Scientist: The target is an Asp23/Gls24 family envelope stress response protein from Actinomycetota, possibly a single domain of it.

Target sequence: MSEQIEIDGTTLSPAVLEKIVSVAATGIDGVSALGGAGIAGLVQKAGRHEIDVALDESGGIVVTIHIQVTYGRPIRDIAADVRCAVSDAITGQVGRPVSAVDIFVDAISFDE

Starting antibody Fv, numbered sequentially along each chain: VH: QVQLVQSGAELKKPGSSVKVSCKASGYTFTNYAYNWVKQAPGQGLEWIGRINAYSGTTHYNQDFKDKATLTVDKSTNTAYMELSSLRSEDTAVYYCAREEDFGLDDWGQGTLVTVSS VL: DIQMTQSPSTLSASVGDRVTITCKASENIYVLVSWYQQKPGKAPKLLIYGADTLQTGVPSRFSGSGSGTDFTLTISSLQPDDFATYYCGQRNGLSATFGQGTKVEVK

Folding the sequences together gives this model.
């Protein structure tokens, strides 16, 4: 995977884009963490493969994100909100279209 | 070594124009956008605009869209800013700066433009 | 247009002090804030980008934090070289804006 994304004469590291995605996703009601907790509450190492940002062949941005959700709200509603928030954040701040936001729900949290 | 070297100081009369150059070296010129920033004497930083060195696409601060014109010359790795219809309030140091990761990571040394009767 | 408001405008401090400068954006800019240091007669120097990423060659006593609208630059232990004016800046898809600056001066 390329460590840099070139956008109209601006070279972007994936790290900045990943931070934007992280802020957008974790701001959604029902998202408790990025990534997943292992069995018995073990926490996966943060920041590693929890968010992947790439360009497709048309130059659109493709986001893959792993989230942990709090029990309560329907998961599909949480995912829809995350998808909109991530897409809006990238489009507004980077000015490049978002082709996909692929969301994986890795864990459900029952303790508030 | 990454460098941006600007043209020298200018003394201009009101109503004239000036073109400030900003020559890049040490990296691939067309991979970056170049921003221009005004700093009037004793004042803070004011963004003028940016230009994409590959496409030539520009974005301007509304306050400067009738004052400044940004261009690039890919063959000489140089960004330019032209200020028109100079007035005394245009007296300032003008910086060019390279943009990476939404930060201005390399700055020219500045060009003093003085406008006096 | 996004407004960037820094506080304080002027800060008196001694070597060894912990210095905190804040910057508030008029709308959500996620993490797209940068911090710059400028000394008299010199060009600004990038210290931090992406809210919290230290630029290469910048001492580790500098750190940044925040997201959304509220951002902070911290100097953990002020050194003589750190007396300067500091600016926050943001850049989104169309524009860039700087805060008005914070002068850090000798107490």
């Amino acid at each position: 995977m390329s460590e840099q994304i070139e956008i109209d004469g601006t070279t972007l590291s994936p790290a900045v884009l990943e931070k934007i995605v992280s802020v957008a996703a974790t701001g959604i009601d029902g998202v408790s963490a990025l990534g997943g907790a292992g069995i018995a509450g073990l926490v996966q190492k943060a920041g590693r493969h929890e968010i992947d940002v790439a360009l497709d062949e048309s130059g659109g941005i493709v986001v893959t994100i792993h989230i942990q959700v709090t029990y309560g709200r329907p998961i599909r509603d949480i995912a829809a909100d995350v998808r909109c928030a991530v897409s809006d954040a990238i489009t507004g701040q980077v000015g490049r279209p978002v082709s996909a936001v692929d969301i994986f729900v890795d864990a459900i949290s029952f303790d508030e | 070594q990454v460098q941006l070297v600007q043209s020298g100081a200018e003394l201009k009369k009101p109503g004239s124009s000036v073109k400030v150059s900003c020559k890049a070296s040490g990296y691939t010129f067309t991979n970056y956008a170049y921003n221009w920033v005004k700093q009037a004497p004793g004042q803070g930083l004011e963004w003028i605009g940016r230009i994409n060195a590959y496409s030539g696409t520009t974005h301007y601060n509304q306050d400067f869209k009738d004052k400044a014109t940004l261009t690039v010359d890919k063959s000489t790795n140089t960004a330019y800013m032209e200020l028109s219809s100079l007035r005394s309030e245009d007296t300032a140091v003008y910086y060019c700066a390279r943009e990476e990761d939404f930060g201005l990571d390399d700055w020219g040394q500045g060009t003093l433009v003085t406008v006096s009767s | 247009d996004i407004q960037m408001t820094q506080s304080p405008s002027t800060l008196s401090a001694s070597v060894g002090d912990r210095v905190t400068i804040t910057c508030k954006a008029s709308e959500n800019i996620y993490v797209l804030v940068s911090w710059y240091q400028q000394k008299p007669g010199k060009a600004p120097k990038l210290l931090i980008y992406g809210a919290d990423t230290l630029q290469t060659g910048v001492p580790s006593r500098f750190s940044g934090s925040g997201s959304g609208t509220d951002f902070t630059l911290t100097i953990s232990s002020l050194q003589p070289d750190d007396f300067a004016t500091y600016y926050c800046g943001q850049r989104n898809g169309l524009s860039a804006t700087f805060g008005q600056g914070t002068k850090v001066e000798v107490k």

Colleague: All the structures and binding outcomes here come from a model, and none has been measured.

Scientist: What does VL Y30->M do in the first step?

Colleague: It is a predicted loss. The tyrosine, in CDR-L1, lies across target helix residues I20, V23, A24, A89 and Q93. Methionine keeps most of these but gives up A89, and a new hydrogen bond from VH N52 to target D8 does not compensate. A broad ring probably covers this largely nonpolar patch better than a slim chain. The starting design remains the current lead.

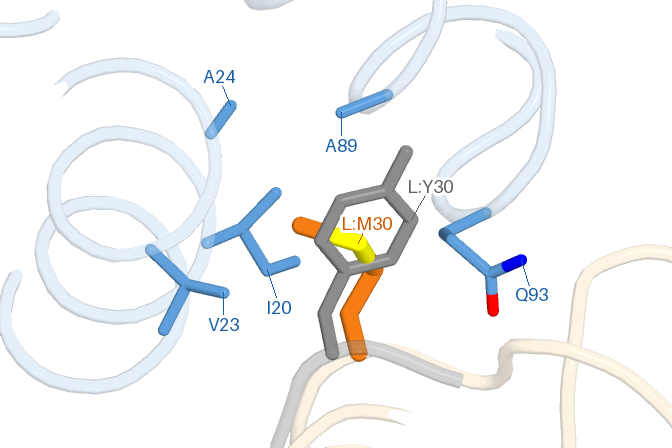
VL Y30->M beside target I20, V23, A24, A89 and Q93, with the old side chain in gray, the new one in orange and the target in blue. Each close-up shows one of several predicted models, with close polar atoms joined by dashes; only those that persist from model to model count as bonds in the text.

Scientist: How about VH Y32->S + VH F102->L?

Colleague: The pair comes out behind in the prediction. In CDR-H1, serine loses the backbone hydrogen bond to target G9. In CDR-H3, phenylalanine rests against target L12, V16 and V94, while leucine reaches only L12. VL Y30 also slips off target I20. Thinner hydrophobic packing is a plausible cause, but either mutation could be responsible.

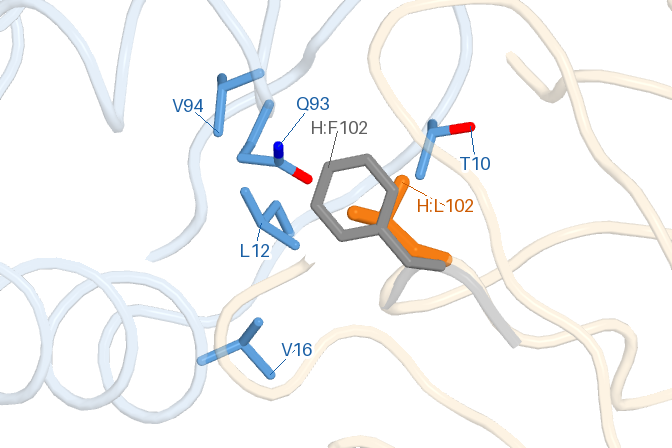
VH F102->L with target T10, L12, V16, Q93 and V94.

Scientist: And VH E99->S, also in CDR-H3?

Colleague: That is far less likely to bind, by the model, which cannot place the variant with confidence. The glutamate only grazes target T10, so its contacts don't explain the result. It may help hold the loop in shape.

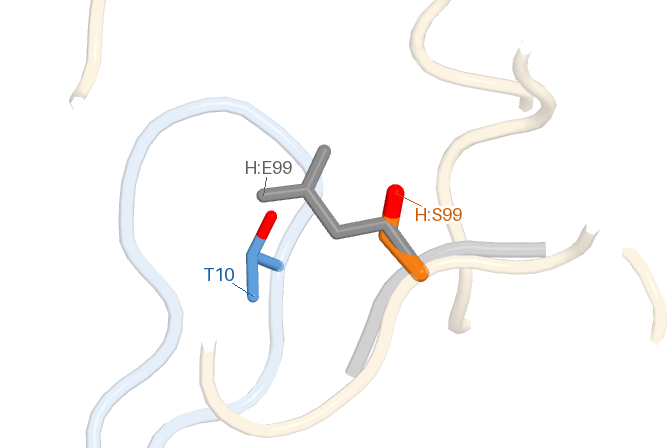
VH E99->S near target T10.

Scientist: What happens with VL G50->E?

Colleague: It is computed to be strongly unfavorable, with no reliable binding geometry. This CDR-L2 glycine hydrogen-bonds to target K19 through its backbone. An acid near a lysine sounds attractive, but VL D52 already forms that salt bridge, and there may be no room for a side chain so close to the helix.

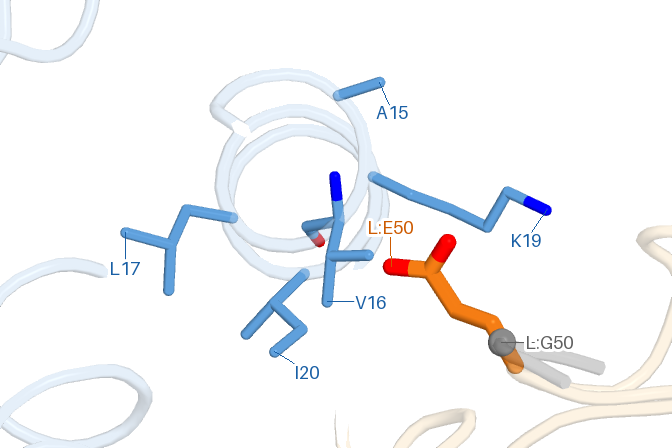
VL G50->E with target A15, V16, L17, K19 and I20.

Scientist: How does VL L32->D fare?

Colleague: It is a large predicted loss, and the model settles on no convincing complex. This CDR-L1 leucine sits against target I20 and Q93. Aspartate would put a charge beside the isoleucine, and shedding its water there is probably costly.

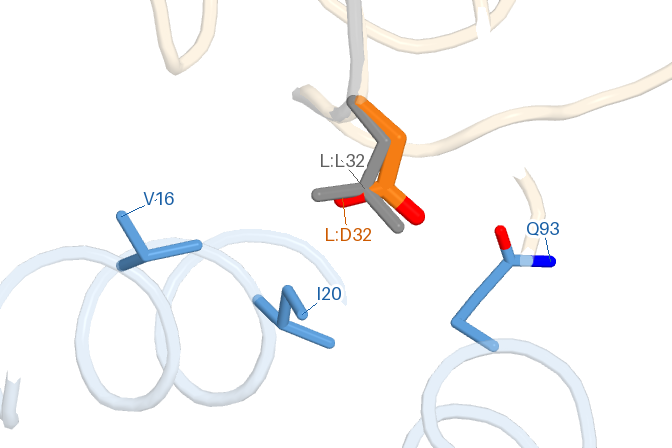
VL L32->D, with the variant laid onto the earlier design's pose, beside target V16, I20 and Q93.

Scientist: What about VH Y32->H?

Colleague: The prediction is essentially unchanged. Histidine keeps the hydrogen bond to target G9, which joins backbone to backbone and needs no tyrosine hydroxyl. The starting design is still the current lead.

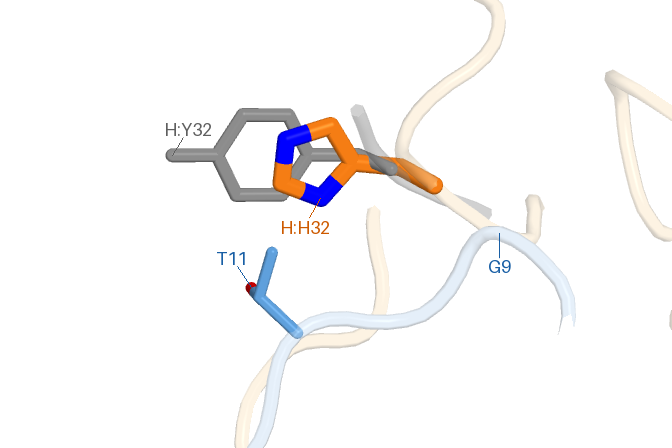
VH Y32->H with target G9 and T11.

Scientist: And its neighbor, VH A33->P?

Colleague: That is a predicted gain. Proline has no backbone NH, and alanine's hydrogen bond to target G9 disappears, but the ring packs against target T10. In CDR-H2, VH N52 now leans on target G9, and VH Y54 on D8 and G9. Proline may fix CDR-H1 in a shape that seats this target loop more snugly. The variant becomes the current lead.

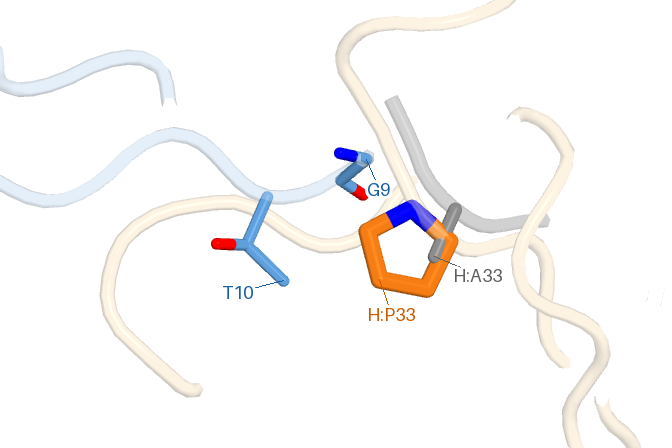
VH A33->P with target G9 and T10.

Scientist: From there, what does VH Y32->F + VL L32->F give?

Colleague: It falls far behind in the prediction, without a trustworthy pose. In the current lead, VH Y32 packs against target T11, and VL L32 against target I20 and Q93. Since histidine is tolerated at VH 32 in the earlier design, I suspect crowding by the rigid ring at VL 32, but this step doesn't separate the mutations.

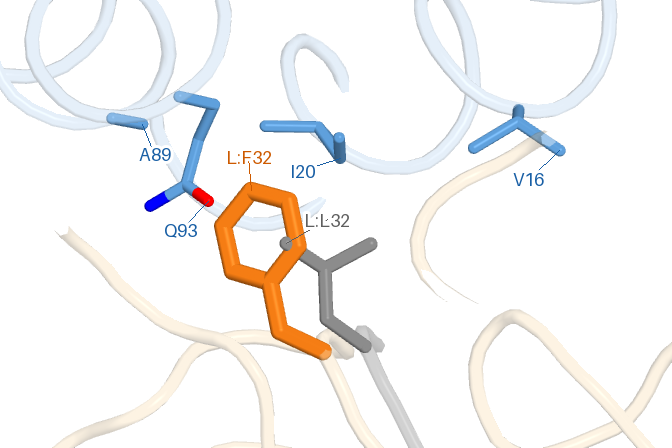
VL L32->F with target V16, I20, A89 and Q93.

Scientist: What about VH Y54->N + VL Y49->D?

Colleague: The pair is predicted to bind much more weakly. VH 54 lets go of target D8 and G9, and VL 49, a framework position, lets go of target V16. VH N31 and Y32 also lose their hold on target T11. Gains elsewhere, including a salt bridge from VH R50 to target D8, do not offset this. Aspartate is a poor partner for valine, though both mutations may contribute.

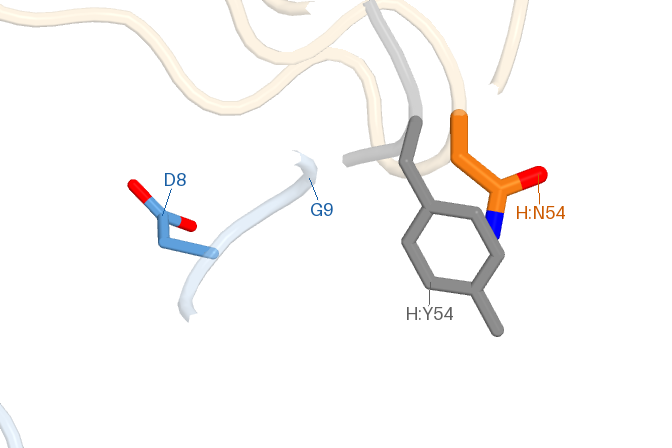
VH Y54->N with target D8 and G9.

Scientist: And VH Y54->S on its own?

Colleague: It comes out about level in the prediction, so the current lead stays. Serine only brushes target D8 and G9, which suggests the ring's packing there is dispensable. That points toward VL Y49->D in the previous step, although asparagine need not behave like serine.

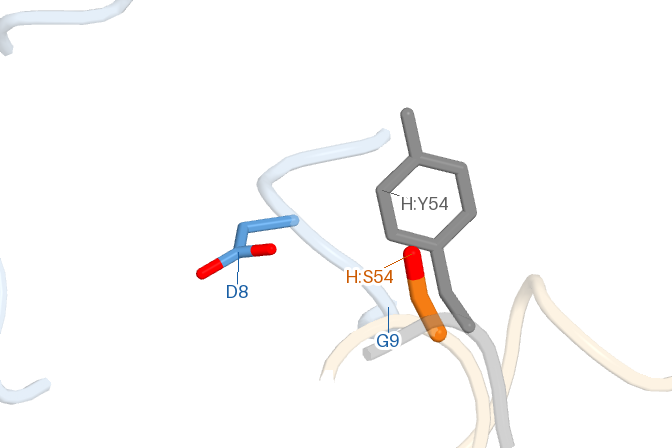
VH Y54->S with target D8 and G9.

Scientist: How does VL I29->V + VL T53->S turn out?

Colleague: It is computed to be favorable. In CDR-L1, isoleucine's faint touch on target Q93 goes, while in CDR-L2 serine keeps threonine's hydrogen bond to target K19. In CDR-L3, VL R91 gains a hydrogen bond to the backbone of target Q93, and VL G93 forms a backbone bond with target G92. VL S67 leaves target V23. The smaller side chains may let VL settle differently, but neither can be credited alone. Both go into the current lead.

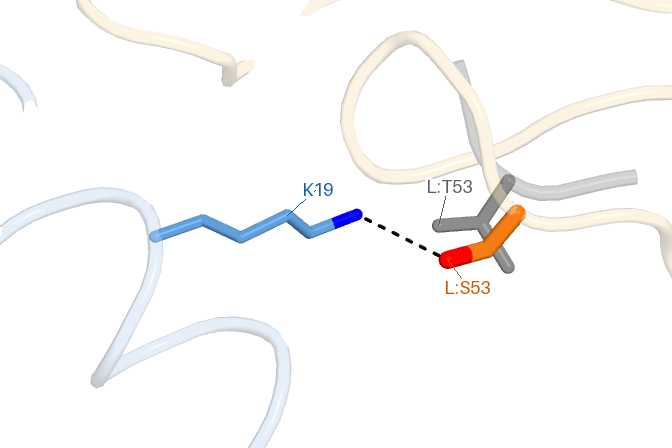
VL T53->S with target K19.

Scientist: What does VH Y54->G do?

Colleague: It makes the design far less likely to bind, by the model. Packing on target D8 and G9 goes, VH N31 loses a hydrogen bond to target E6, and VH Y32 and E100 come away from target T11. Because serine is tolerated in the previous lead, the missing ring is unlikely to be the whole reason. Glycine's flexibility may unsettle CDR-H2 and its neighbors.

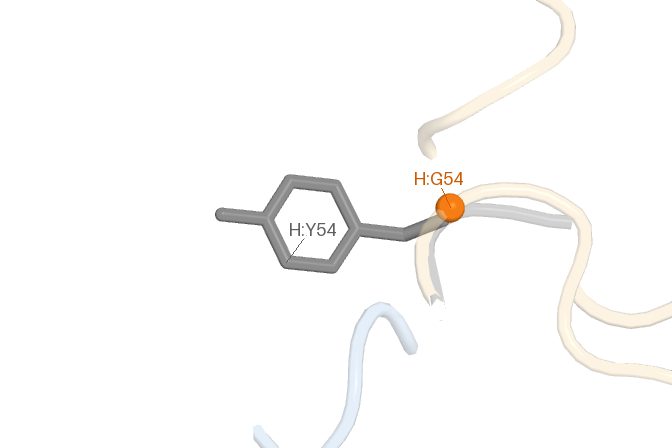
VH Y54->G, with the old binder laid onto the new pose and no target residue close enough to be drawn.

Scientist: And VH S55->K, next door?

Colleague: It is computed to be neutral. Serine has no lasting contact with the target, and lysine just skims target D8 without forming a salt bridge. Opposite charges probably gain little at an exposed edge. The current lead is unchanged.

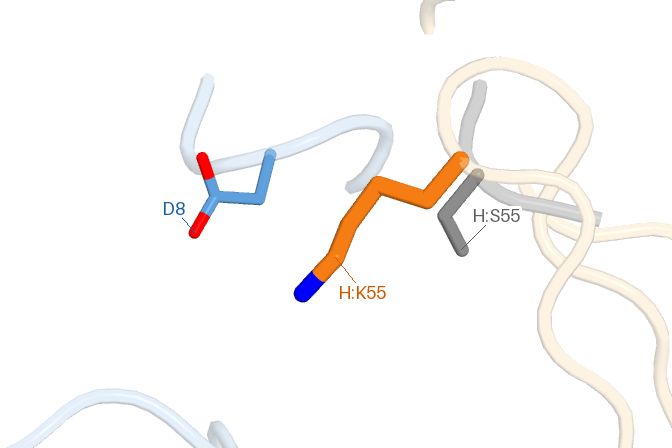
VH S55->K with target D8.

Scientist: What about VL G93->Y in CDR-L3?

Colleague: It is predicted to bind more tightly. Glycine offers only a backbone hydrogen bond to target G92. Tyrosine makes its backbone bond with target Q93 instead, and packs along G92, Q93, V94 and G95, where a helix runs into a loop. The target's glycines leave backbone exposed, which should suit a flat ring. That seems to outweigh losing the VH F102 contact with target V16 and the VL R91 bond to target Q93. This is now the current lead.

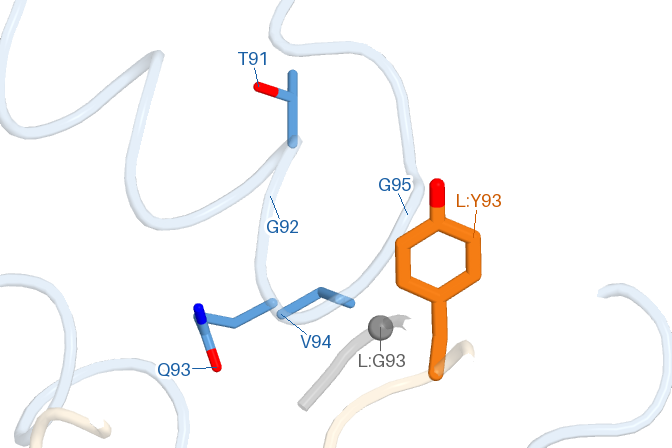
VL G93->Y with target T91, G92, Q93, V94 and G95.

Scientist: What comes of VH P33->L + VL L32->Y?

Colleague: Together they are computed to be unfavorable. Leucine still touches target T10. Tyrosine hydrogen-bonds to the backbone of target A89 and Q93 and packs on G92 and Q93, but leaves I20. VH F102 and VL V31 gain some packing, yet VH N31 and Y32 lose their backbone bonds to target T11 and G9. Removing proline may loosen CDR-H1, or the larger ring may shift the whole binder.

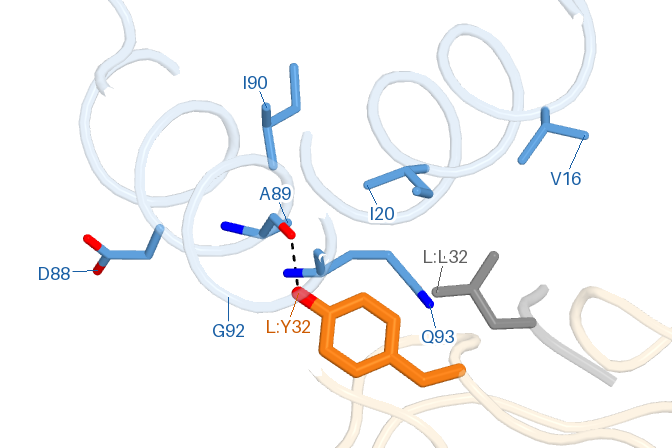
VL L32->Y with target V16, I20, D88, A89, I90, G92 and Q93.

Scientist: And VL Y30->V + VL S53->G?

Colleague: That comes out behind in the prediction. Valine holds target I20, V23 and Q93 but falls short of A24 and A89, and glycine loses the hydrogen bond to target K19. Despite added VH packing around target D8 to T10, the CDR-H1 backbone bonds to G9 and T11 go. Reduced coverage at VL 30 echoes the methionine result, though the lost hydroxyl at VL 53 may matter too.

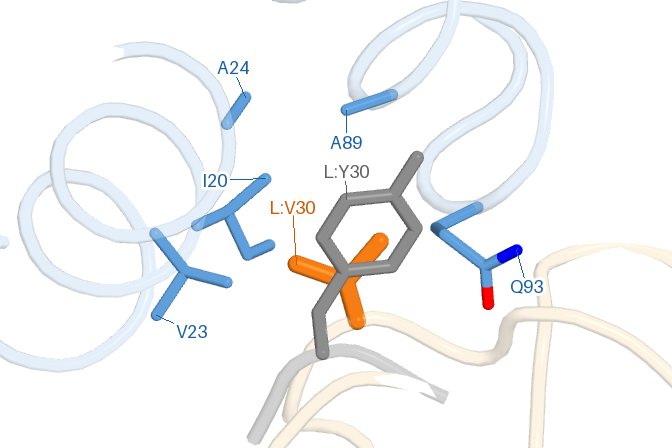
VL Y30->V with target I20, V23, A24, A89 and Q93.

Scientist: What does VH Y54->F change?

Colleague: There is no real predicted gain or loss. Phenylalanine covers target D8 and G9 as tyrosine does, so the hydroxyl appears to add little. The current lead keeps tyrosine.

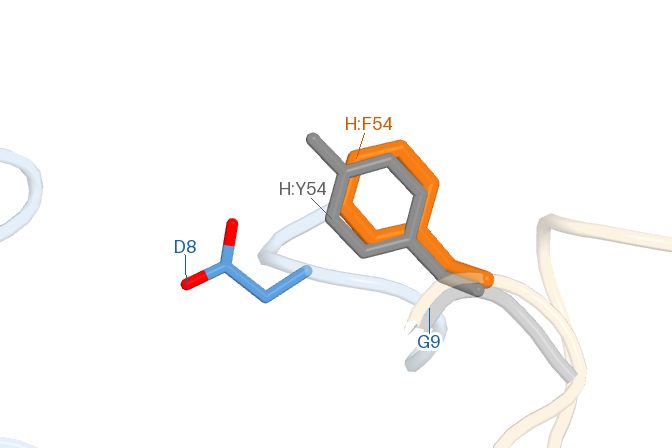
VH Y54->F with target D8 and G9.

Scientist: Which design is best overall?

Colleague: The one carrying VH A33->P + VL I29->V + VL T53->S + VL G93->Y. It comes out far ahead of the start in the prediction, with a confidently modelled interface.

Final design: VH: QVQLVQSGAELKKPGSSVKVSCKASGYTFTNYPYNWVKQAPGQGLEWIGRINAYSGTTHYNQDFKDKATLTVDKSTNTAYMELSSLRSEDTAVYYCAREEDFGLDDWGQGTLVTVSS VL: DIQMTQSPSTLSASVGDRVTITCKASENVYVLVSWYQQKPGKAPKLLIYGADSLQTGVPSRFSGSGSGTDFTLTISSLQPDDFATYYCGQRNYLSATFGQGTKVEVK

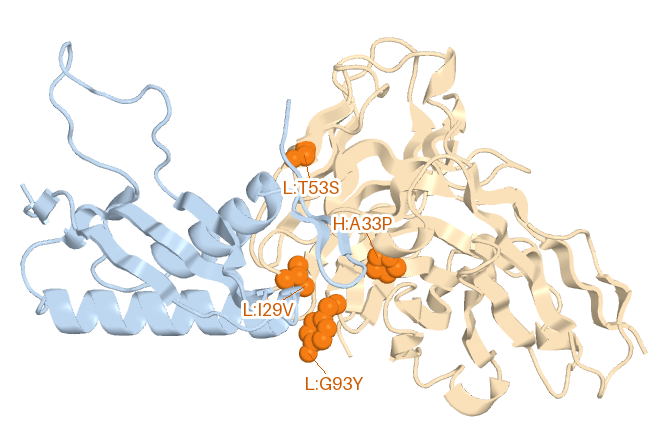
The whole final complex, with the target in pale blue, the binder in pale orange and the side chains that differ from the start as orange spheres.

Scientist: So what does this target want from a binder?

Colleague: Along the target's loop and strand from D8 to S13, the predictions favor backbone pairing and a close fit. VH N31, Y32 and D101 supply the hydrogen bonds, proline suits VH 33, and phenylalanine at VH 102 covers target L12 and V94. VH 54 accepts tyrosine, phenylalanine or serine.

On the helices, they favor broad rings at VL 30, over the patch around target I20, V23 and A89, and at VL 93, over target G92 to G95. VL L32 supplies a nonpolar partner for target I20, and VL Y49 one for V16. Target K19 is met by the backbone of VL G50, an acid at VL 52 and a small hydroxyl side chain at VL 53.

They argue against aspartate at VL 32, glutamate at VL 50, glycine at VH 54, methionine at VL 30, and trading VH E99 for serine, however little it touches the target. Aspartate at VL 49, rings at VL 32 and leucine at VH 33 or 102 are suspect too, but appear only in pairs. Overall, the predictions favor adding packing while keeping the CDR-H1 backbone bonds to target G9 and T11 intact.